Fitting a minibinder to a Lysobacter OmpA family protein

A leucine just past two consecutive prolines marks this site on the target, an OmpA family protein from an unclassified Lysobacter (the sequence may be one domain of it). It lies in a strand whose backbone offers hydrogen bonds to a partner, here a 91-residue minibinder. Every structure and outcome below comes from prediction, and none has been measured.

Target sequence: MTKIVCGITAWFFAVATTGCAKSELQRESLPPLTSIELNRVHFKAGHPMPGESLDSAVLGPIDKQLSLLKENVALLLNTPGLGAEVIGFSDVNECSGAECRSLSSRRAQLVYRWLLDQSVPASKIKMGEPGGSDWPVDNGVSEQSREKNRRVQLEFLILEGGH

Starting binder: MRRRRRIDAKYLFWPRPDSPGAIIVIRDPDTGTRRAVRIDPLSPAALRLNRERLYAYARSVGREALRALGYRVLDMTRRGNVFTITAEALD

Folding the sequences together gives this model.
Amino acid sequence: MTKIVCGITAWFFAVATTGCAKSELQRESLPPLTSIELNRVHFKAGHPMPGESLDSAVLGPIDKQLSLLKENVALLLNTPGLGAEVIGFSDVNECSGAECRSLSSRRAQLVYRWLLDQSVPASKIKMGEPGGSDWPVDNGVSEQSREKNRRVQLEFLILEGGH
Amino acid sequence: MRRRRRIDAKYLFWPRPDSPGAIIVIRDPDTGTRRAVRIDPLSPAALRLNRERLYAYARSVGREALRALGYRVLDMTRRGNVFTITAEALD
């Protein structure tokens, strides 16, 4: 009788003291997964010229392009440890040879500077290698197709140490 | 049995009380292209764990997320709040 009472009490007491937080985590479904990407910015053909402003060089309307960049700024500022690589591109029809890399670099420099002016810390952003015209997103010959290639892309970086 | 493609990933986990979350950035080693997946929001119960158990939870979440994306984790090592992952395609 004494052993039976002790066994029942110990069993009930052990059940009551089980780690409920661990069991609840093991039964929870995976949180939602969402594909995310940083917005692209598109440029007028052959722009920028050296010394030209971002506002003058982007494909209009300018406030739409800047709104897309501001969404990128918000994501970078609100996500510790998240950064971006800034990569410029050109379309094959607007340049040739080394010009394509130079144009791509000027595009990336304008966007990089603009991000700094929006108070994105320099530790969160890095200039990437100029893409030139070798990486089209659209191979068509229409102006609509070529506009898609005249761009800056931001690629996600996970910062060393998670800050 | 097919030979499986390997991928590399970085998994950023931030167990902040006011904004818990995670991002996985997957890099295709053949093309260098990157894709990112946000994991929102993590369980509030995880915020009450000690650091050892919190990082074990983070590993479990990261492994489950990659499996849902079609990958099996082969290796996962941590430095701060960042996990470096090698995984293989399930198909």
């Amino acid at each position: 009788m004494t052993k039976i009472v002790c066994g029942i009490t110990a069993w009930f007491f052990a059940v009551a003291t089980t780690g409920c937080a661990k069991s609840e985590l093991q039964r929870e479904s995976l949180p939602p997964l969402t594909s995310i990407e940083l917005n692209r910015v598109h440029f007028k053909a052959g722009h920028p010229m050296p010394g030209e402003s971002l506002d003058s060089a982007v494909l209009g309307p300018i406030d739409k392009q800047l709104s897309l960049l501001k969404e990128n700024v918000a994501l970078l500022l609100n996500t510790p440890g998240l950064g971006a690589e800034v990569i410029g591109f050109s379309d094959v029809n607007e340049c040739s040879g080394a010009e394509c890399r130079s144009l791509s670099s000027r595009r990336a420099q304008l966007v990089y500077r603009w991000l700094l002016d929006q108070s994105v810390p320099a530790s969160k952003i890095k200039m990437g290698e100029p893409g030139g015209s070798d990486w089209p997103v659209d191979n068509g010959v229409s102006e609509q197709s070529r506009e898609k290639n005249r761009r800056v892309q931001l690629e996600f970086l996970i910062l060393e140490g998670g800050h | 049995m097919r030979r499986r493609r390997r991928i590399d990933a970085k998994y950023l986990f931030w167990p902040r009380p006011d904004s818990p979350g995670a991002i996985i950035v997957i890099r295709d080693p053949d093309t260098g292209t990157r894709r990112a997946v946000r994991i929102d929001p993590l369980s509030p119960a995880a915020l009450r764990l000690n650091r050892e158990r919190l990082y074990a939870y983070a590993r479990s979440v990261g492994r489950e997320a990659l499996r849902a994306l079609g990958y099996r984790v082969l290796d996962m090592t941590r430095r701060g709040n960042v996990f470096t992952i090698t995984a293989e395609a399930l198909d």

At the start, the binder's third strand pairs with that target strand, with binder A36, R38 and D40 making backbone hydrogen bonds to target I36, T34 and P32. The leucine, target L33, meets binder V37, I39, A65 and L69. Farther along, the binder's sheet covers target I158. Each mutant is compared with the baseline, the best design so far.

Q: What does D40->G do in the loop after the binder's third strand?

A: The modelled interface improves, and this mutant becomes the baseline. Glycine keeps the backbone hydrogen bond to target P32, which needs no side chain. Binder L42 gains contact with target P31 and binder R34 bonds to the backbone of target E155, while binder L12 and R38 lose contact with target L82 and I36. Glycine's flexibility may help the loop settle against the prolines.

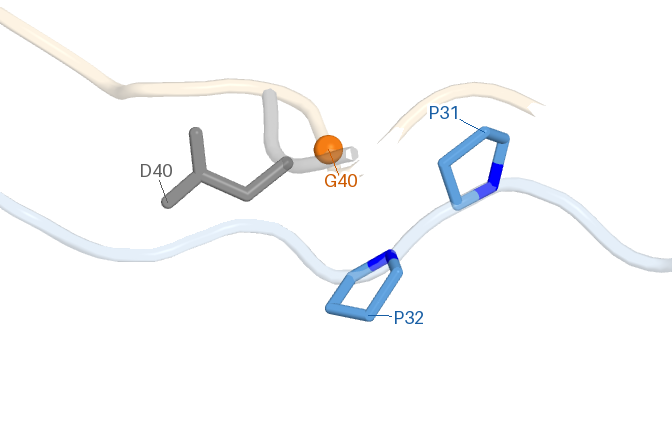
D40->G beside target P31 and P32, with the old side chain gray, the new one orange and target residues blue. Throughout, dashed lines are the polar contacts of just the one model drawn; some don't hold up in repeat predictions, and the text doesn't count them.

Q: What happens with R34->Y, G40->F and Y57->W?

A: The modelled interface deteriorates sharply, and the binder cannot be placed reliably. In the baseline, binder R34 forms a salt bridge with target E85, G40 bonds to target P32, and Y57 in the second helix touches target L25. Tyrosine cannot replace the charge, and phenylalanine may crowd the loop, but neither effect is isolated.

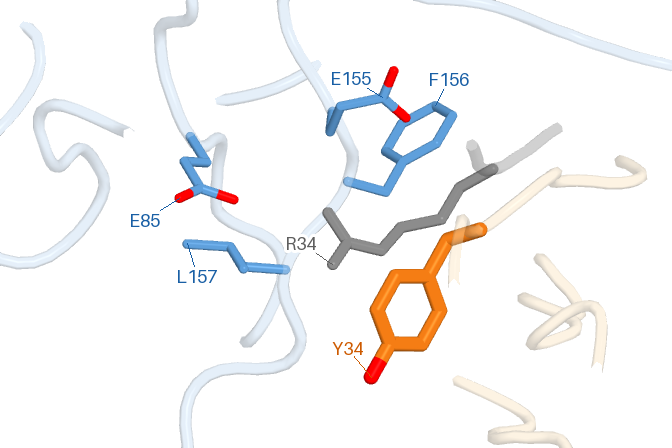
R34->Y with target E85, E155, F156 and L157.

Q: How about I39->F in the third strand with R67->E in the second helix?

A: The modelled interface deteriorates. Phenylalanine touches target P31 and L33 just as isoleucine does, and position 67 has no lasting contact either way. Binder A65 gains target L30, but binder L42 loses P31. The ring may disturb the fit around it, though the charge reversal could also matter.

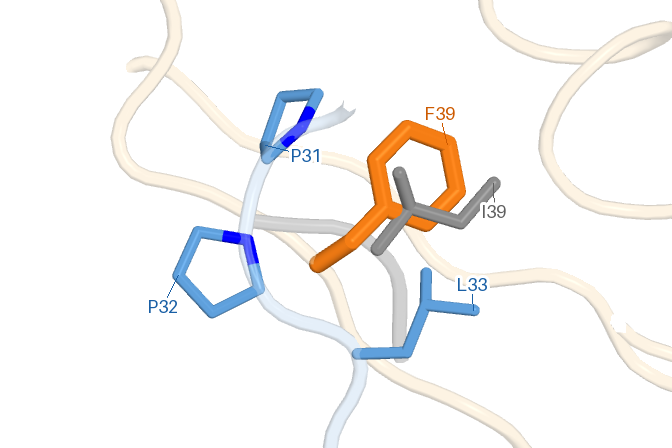
I39->F beside target P31, P32 and L33.

Q: What comes of I23->M, R53->K and A68->E?

A: The modelled interface is essentially unchanged, so the baseline stays. In the binder's second strand, methionine trades target I36 for L82, one hydrophobic neighbor for another. Position 53 loses a faint contact with target T18, while E68 lies against target L33, which alanine only grazes.

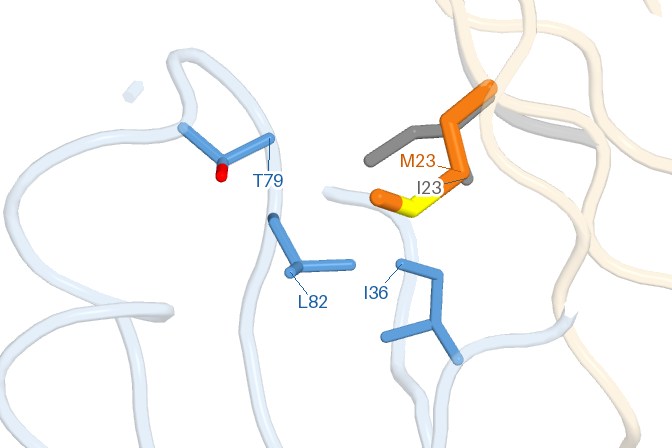
I23->M among target I36, T79 and L82.

Q: Where do the strand edits V25->I, A36->T and I39->Y lead?

A: To a large deterioration of the modelled interface. Binder I25 adds target L157 to its contacts with F156 and I158, and T36 keeps alanine's contacts. Binder Y39 holds target L33 but swaps P31 for L30. Binder L42 also loses P31, and R34 loses its hold on target E155. All three side chains grow, so together they may crowd the closely paired strands.

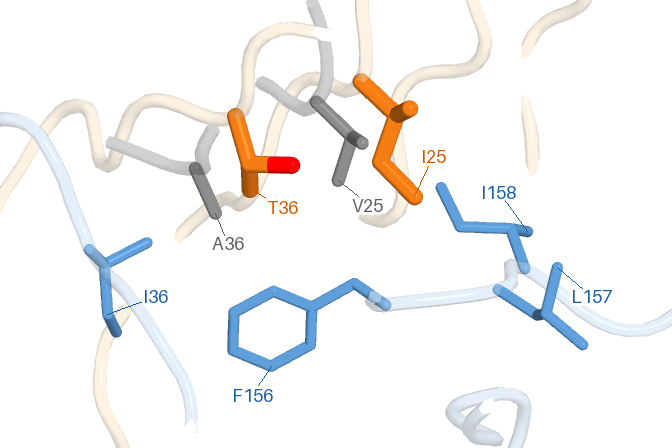
A36->T and V25->I with target I36, F156, L157 and I158.

Q: What is the effect of A46->V in the binder's first helix?

A: The modelled interface holds steady, and the edit is not kept. Alanine just brushes target L25 and valine makes no consistent contact, so this position seems peripheral.

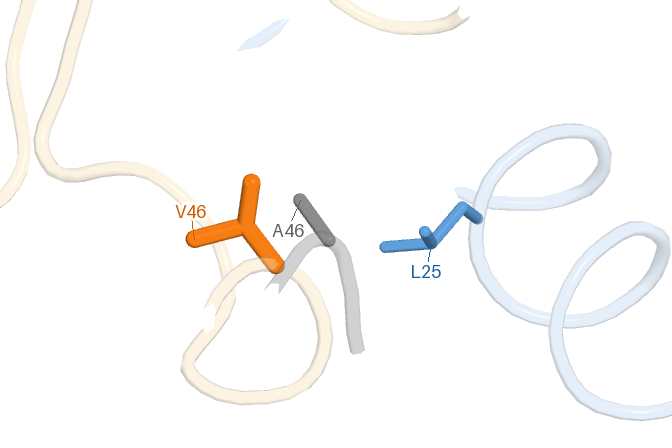
A46->V near target L25.

Q: What follows from K10->N, I23->Q and L69->Y?

A: The modelled interface deteriorates severely, with no dependable placement of the binder. In the baseline, binder K10, I23 and L69 rest against target I158, I36 and L33 respectively. Each edit brings a polar group toward a hydrophobic partner, a plausible cost, though their shares cannot be separated.

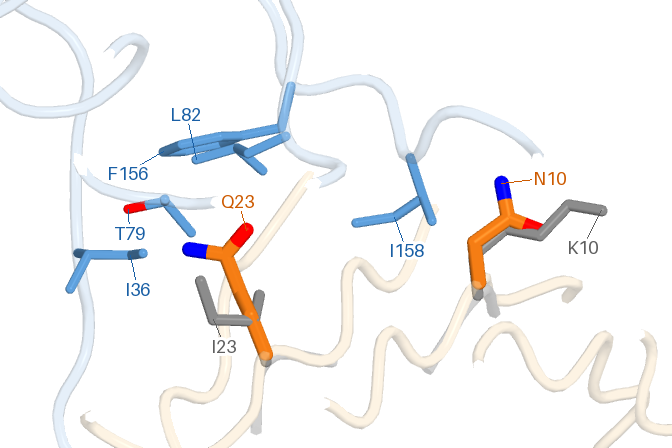
I23->Q and K10->N, laid onto the earlier design's pose, with target I36, T79, L82, F156 and I158.

Q: How does the binder take P41->H, L49->F and Y57->W?

A: With little change in the modelled interface, and the baseline stands. In the loop, histidine sits more firmly against target P32 than proline does, while positions 49 and 57 both let go of target L25. Since Y57->W is tolerated here, it is unlikely to be the sole cause of the earlier collapse.

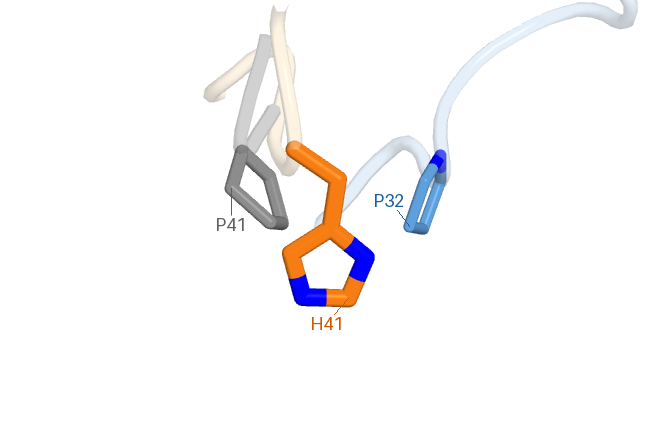
P41->H beside target P32.

Q: What about the helix edits A45->R and E64->A?

A: The modelled interface stays about level, so neither is kept. Binder R45 exchanges alanine's contact with target L25 for salt bridges to target E24 and E28, and position 64 grazes target L30 either way. Exposed salt bridges compete with water, which may explain why they add so little.

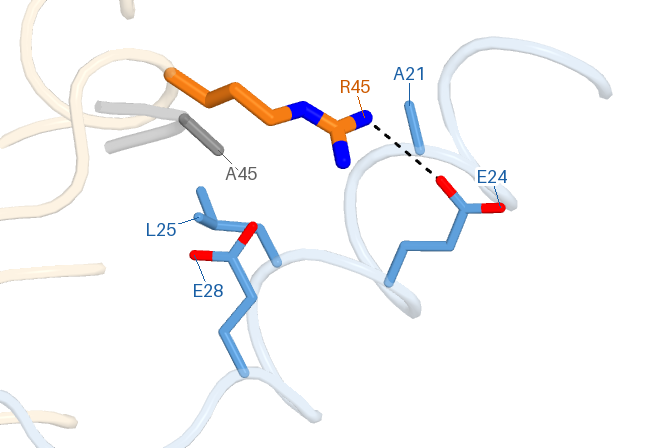
A45->R near target A21, E24, L25 and E28.

Q: What do I39->V and A65->P do?

A: The modelled interface deteriorates markedly. Binder V39 still meets target P31 and L33, and P65 still meets L33, so the contacts do not explain it. Proline could distort the second helix, and the shorter valine could loosen the packing.

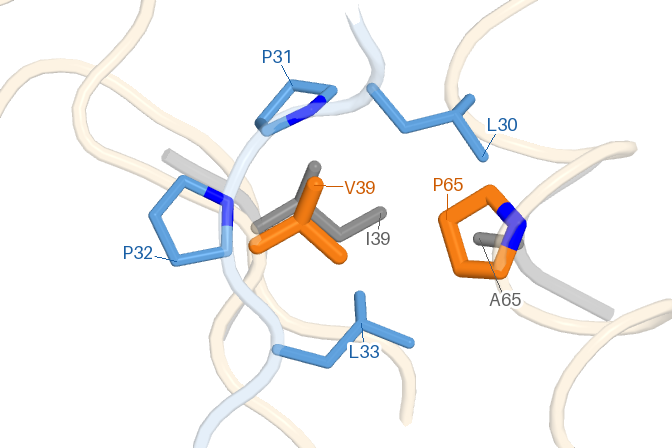
I39->V and A65->P with target L30, P31, P32 and L33.

Q: How do S43->A and L69->I fare?

A: They leave the modelled interface much as it is, and are dropped. Alanine in the binder's loop lacks the hydroxyl that bonds to target E28, and I69 only skims target L33, where leucine sits snugly. Neither contact appears decisive.

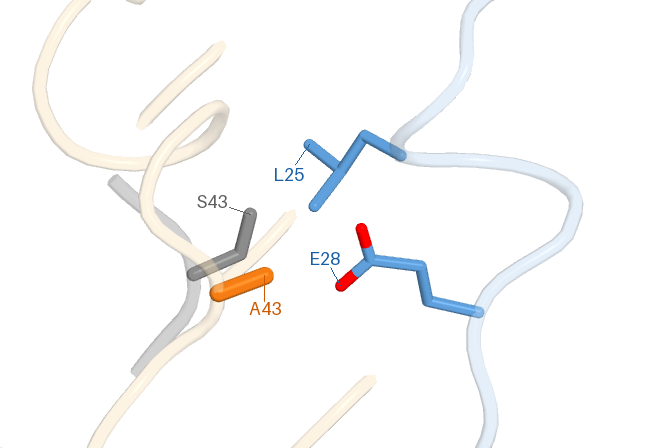
S43->A near target L25 and E28.

Q: What happens with R38->L, A45->R and V61->L?

A: The modelled interface improves, and all three edits enter the baseline. Binder L38 keeps the backbone bond to target T34 and adds hydrophobic contact with target I36. In the second helix, L61 reaches target P31, which valine scarcely does. Binder R45 trades target L25 for a salt bridge with E28. As A45->R brings no gain in its earlier pairing, the leucines are the likelier contributors, though neither is tested alone.

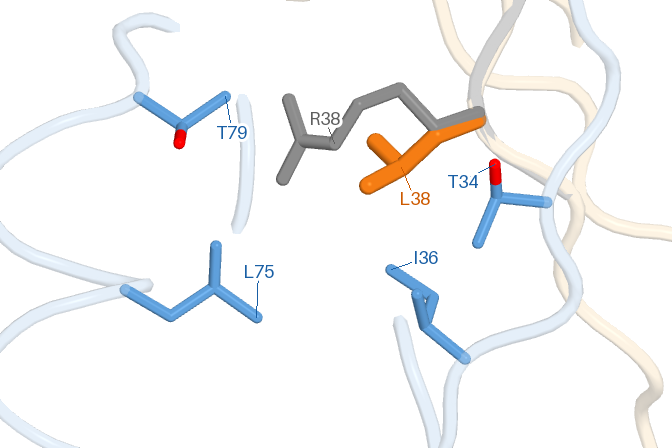
R38->L with target T34, I36, L75 and T79.

Q: What comes of W14->K and T33->R?

A: The modelled interface improves, and the baseline takes both edits. In a binder loop, K14 gives up tryptophan's contact with target T79 and hydrogen bonds to the backbone of target G162. Binder R33, in the third strand, comes close to the like-charged target R40, where threonine has no regular partner. Binder K10 also loses a salt bridge with target E160. The new hydrogen bond may help, but the contacts account poorly for the gain.

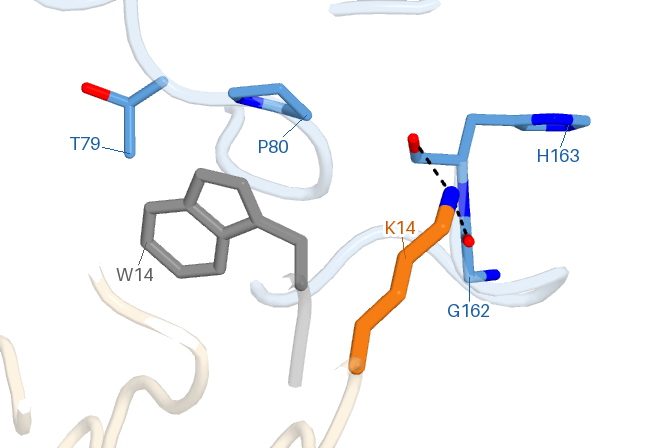
W14->K with target T79, P80, G162 and H163.

Q: What about the loop edits P41->M and N81->R?

A: The modelled interface deteriorates. Binder P41 lies against target P32 in this baseline, whereas methionine only grazes P31, and binder L42 loses P31 too. Position 81 stays out of contact, and new contacts elsewhere, including binder A65 with target L33, do not compensate. A looser fit at the prolines may be responsible, though histidine at 41 is tolerated earlier.

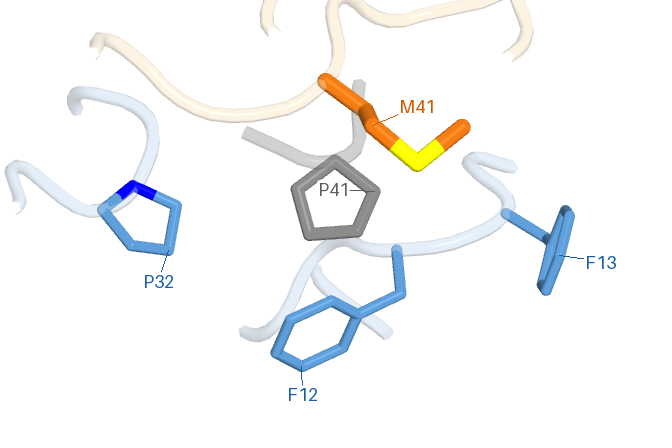
P41->M with target F12, F13 and P32.

Q: What is the effect of the strand edits L38->I and V82->I?

A: The modelled interface hardly moves, and the baseline remains. Binder I38 preserves the bond to target T34 and the contact with I36, while I82 keeps target I158 and adds E160. Binder R35 also gains target S35 and E37. Both edited positions seem to accept a similar aliphatic side chain.

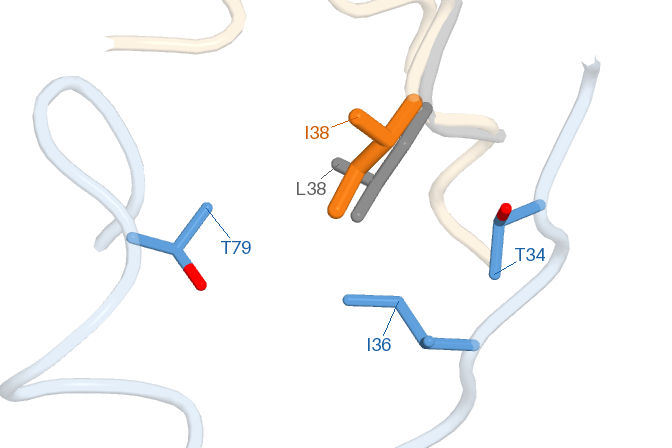
L38->I with target T34, I36 and T79.

Q: Where do R33->T and L38->R lead?

A: The modelled interface deteriorates steeply, and the binder adopts a different pose. Binder T33 has no steady contact, ending the close approach to target R40. Binder R38 loses leucine's packing against target I36, instead bonding to the backbone of both T34 and I36 and forming a salt bridge with E37. Both edits restore starting residues, so their cost may depend on the other edits now present.

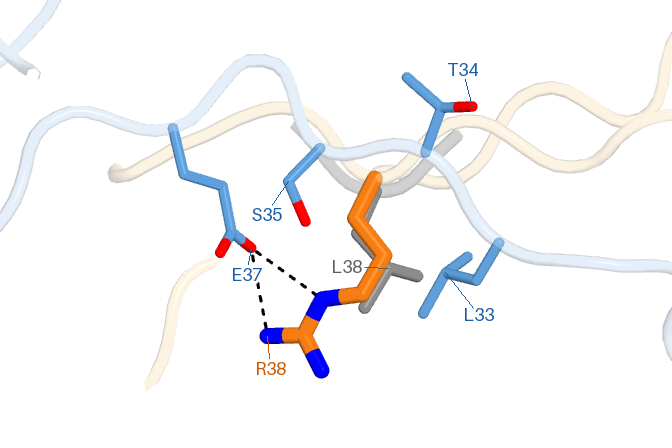
L38->R, with the old binder laid onto the new pose, beside target L33, T34, S35 and E37.

Q: What do R45->A and N50->P do?

A: The modelled interface is about the same, and neither edit is kept. By now binder R45 only brushes target L25 and E28, and alanine loses even that. Loop position 50 has no lasting contact with either residue in place. Again the arginine looks dispensable.

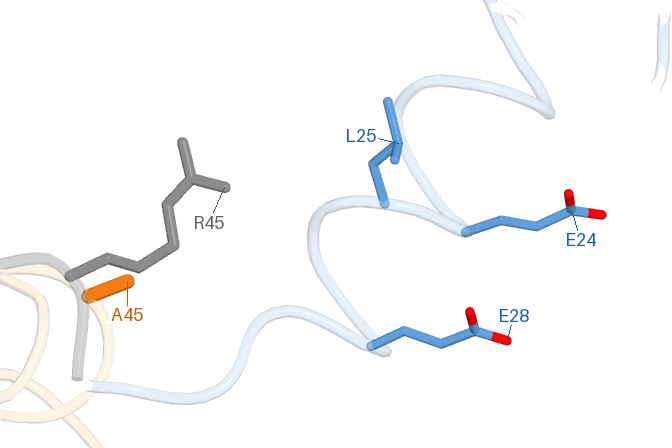
R45->A near target E24, L25 and E28.

Q: How does the binder take I23->Y and V82->W in its sheet?

A: The modelled interface deteriorates. Binder Y23 keeps target L82 but loses I158, reaching I36 and T79 instead, while W82 touches I158 as valine does. The rings may be too bulky where methionine and isoleucine are tolerated, although either edit could be responsible.

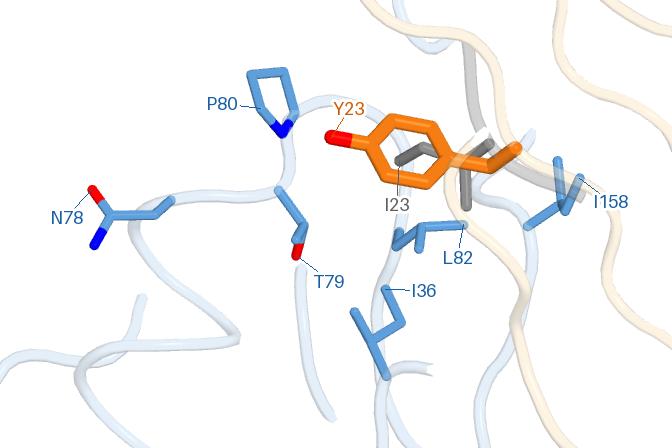
I23->Y with target I36, N78, T79, P80, L82 and I158.

The best design overall is the mutant that adds W14->K and T33->R, and it also carries R38->L, D40->G, A45->R and V61->L. Its modelled interface is confidently predicted and greatly improved over the start.

Final binder: MRRRRRIDAKYLFKPRPDSPGAIIVIRDPDTGRRRAVLIGPLSPRALRLNRERLYAYARSLGREALRALGYRVLDMTRRGNVFTITAEALD

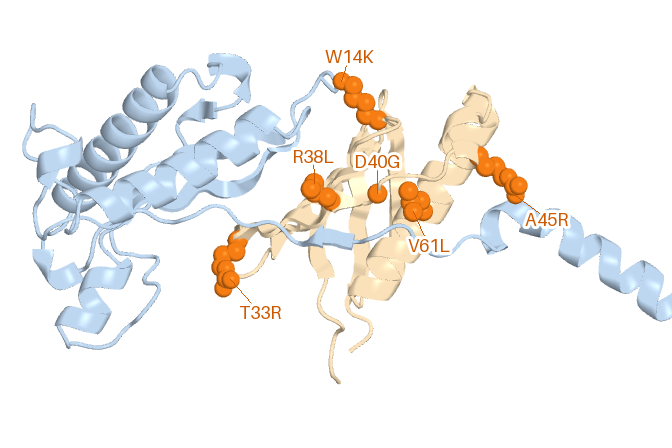
The whole final complex, with the target pale blue, the binder pale orange and side chains that differ from the start as orange spheres.

For this target, the predictions favor a paired strand flanked by moderately sized hydrophobic side chains. Binder positions 36, 38 and 40 supply backbone bonds to target I36, T34 and P32, with alanine at 36, leucine or isoleucine at 38 and glycine at 40. Target P31 and L33 are covered by binder V37, I39, L42, L61 and L69. Target I158 is covered by the aliphatic L12, I23, V25 and V82, along with K10. Among polar contacts, the favored design keeps binder R34 against target E85 and K14 by the backbone of target G162, while charge pairs near target E24 and E28 seem optional.

The predictions disfavor mutants with aromatic rings at binder positions 23, 34, 39, 40 or 82, polar replacements against the hydrophobic patches, proline at 65, or a return to T33 with R38. Each warning comes from combined edits, and every mutant that replaces binder I39 fares worse, so isoleucine is the cautious choice there.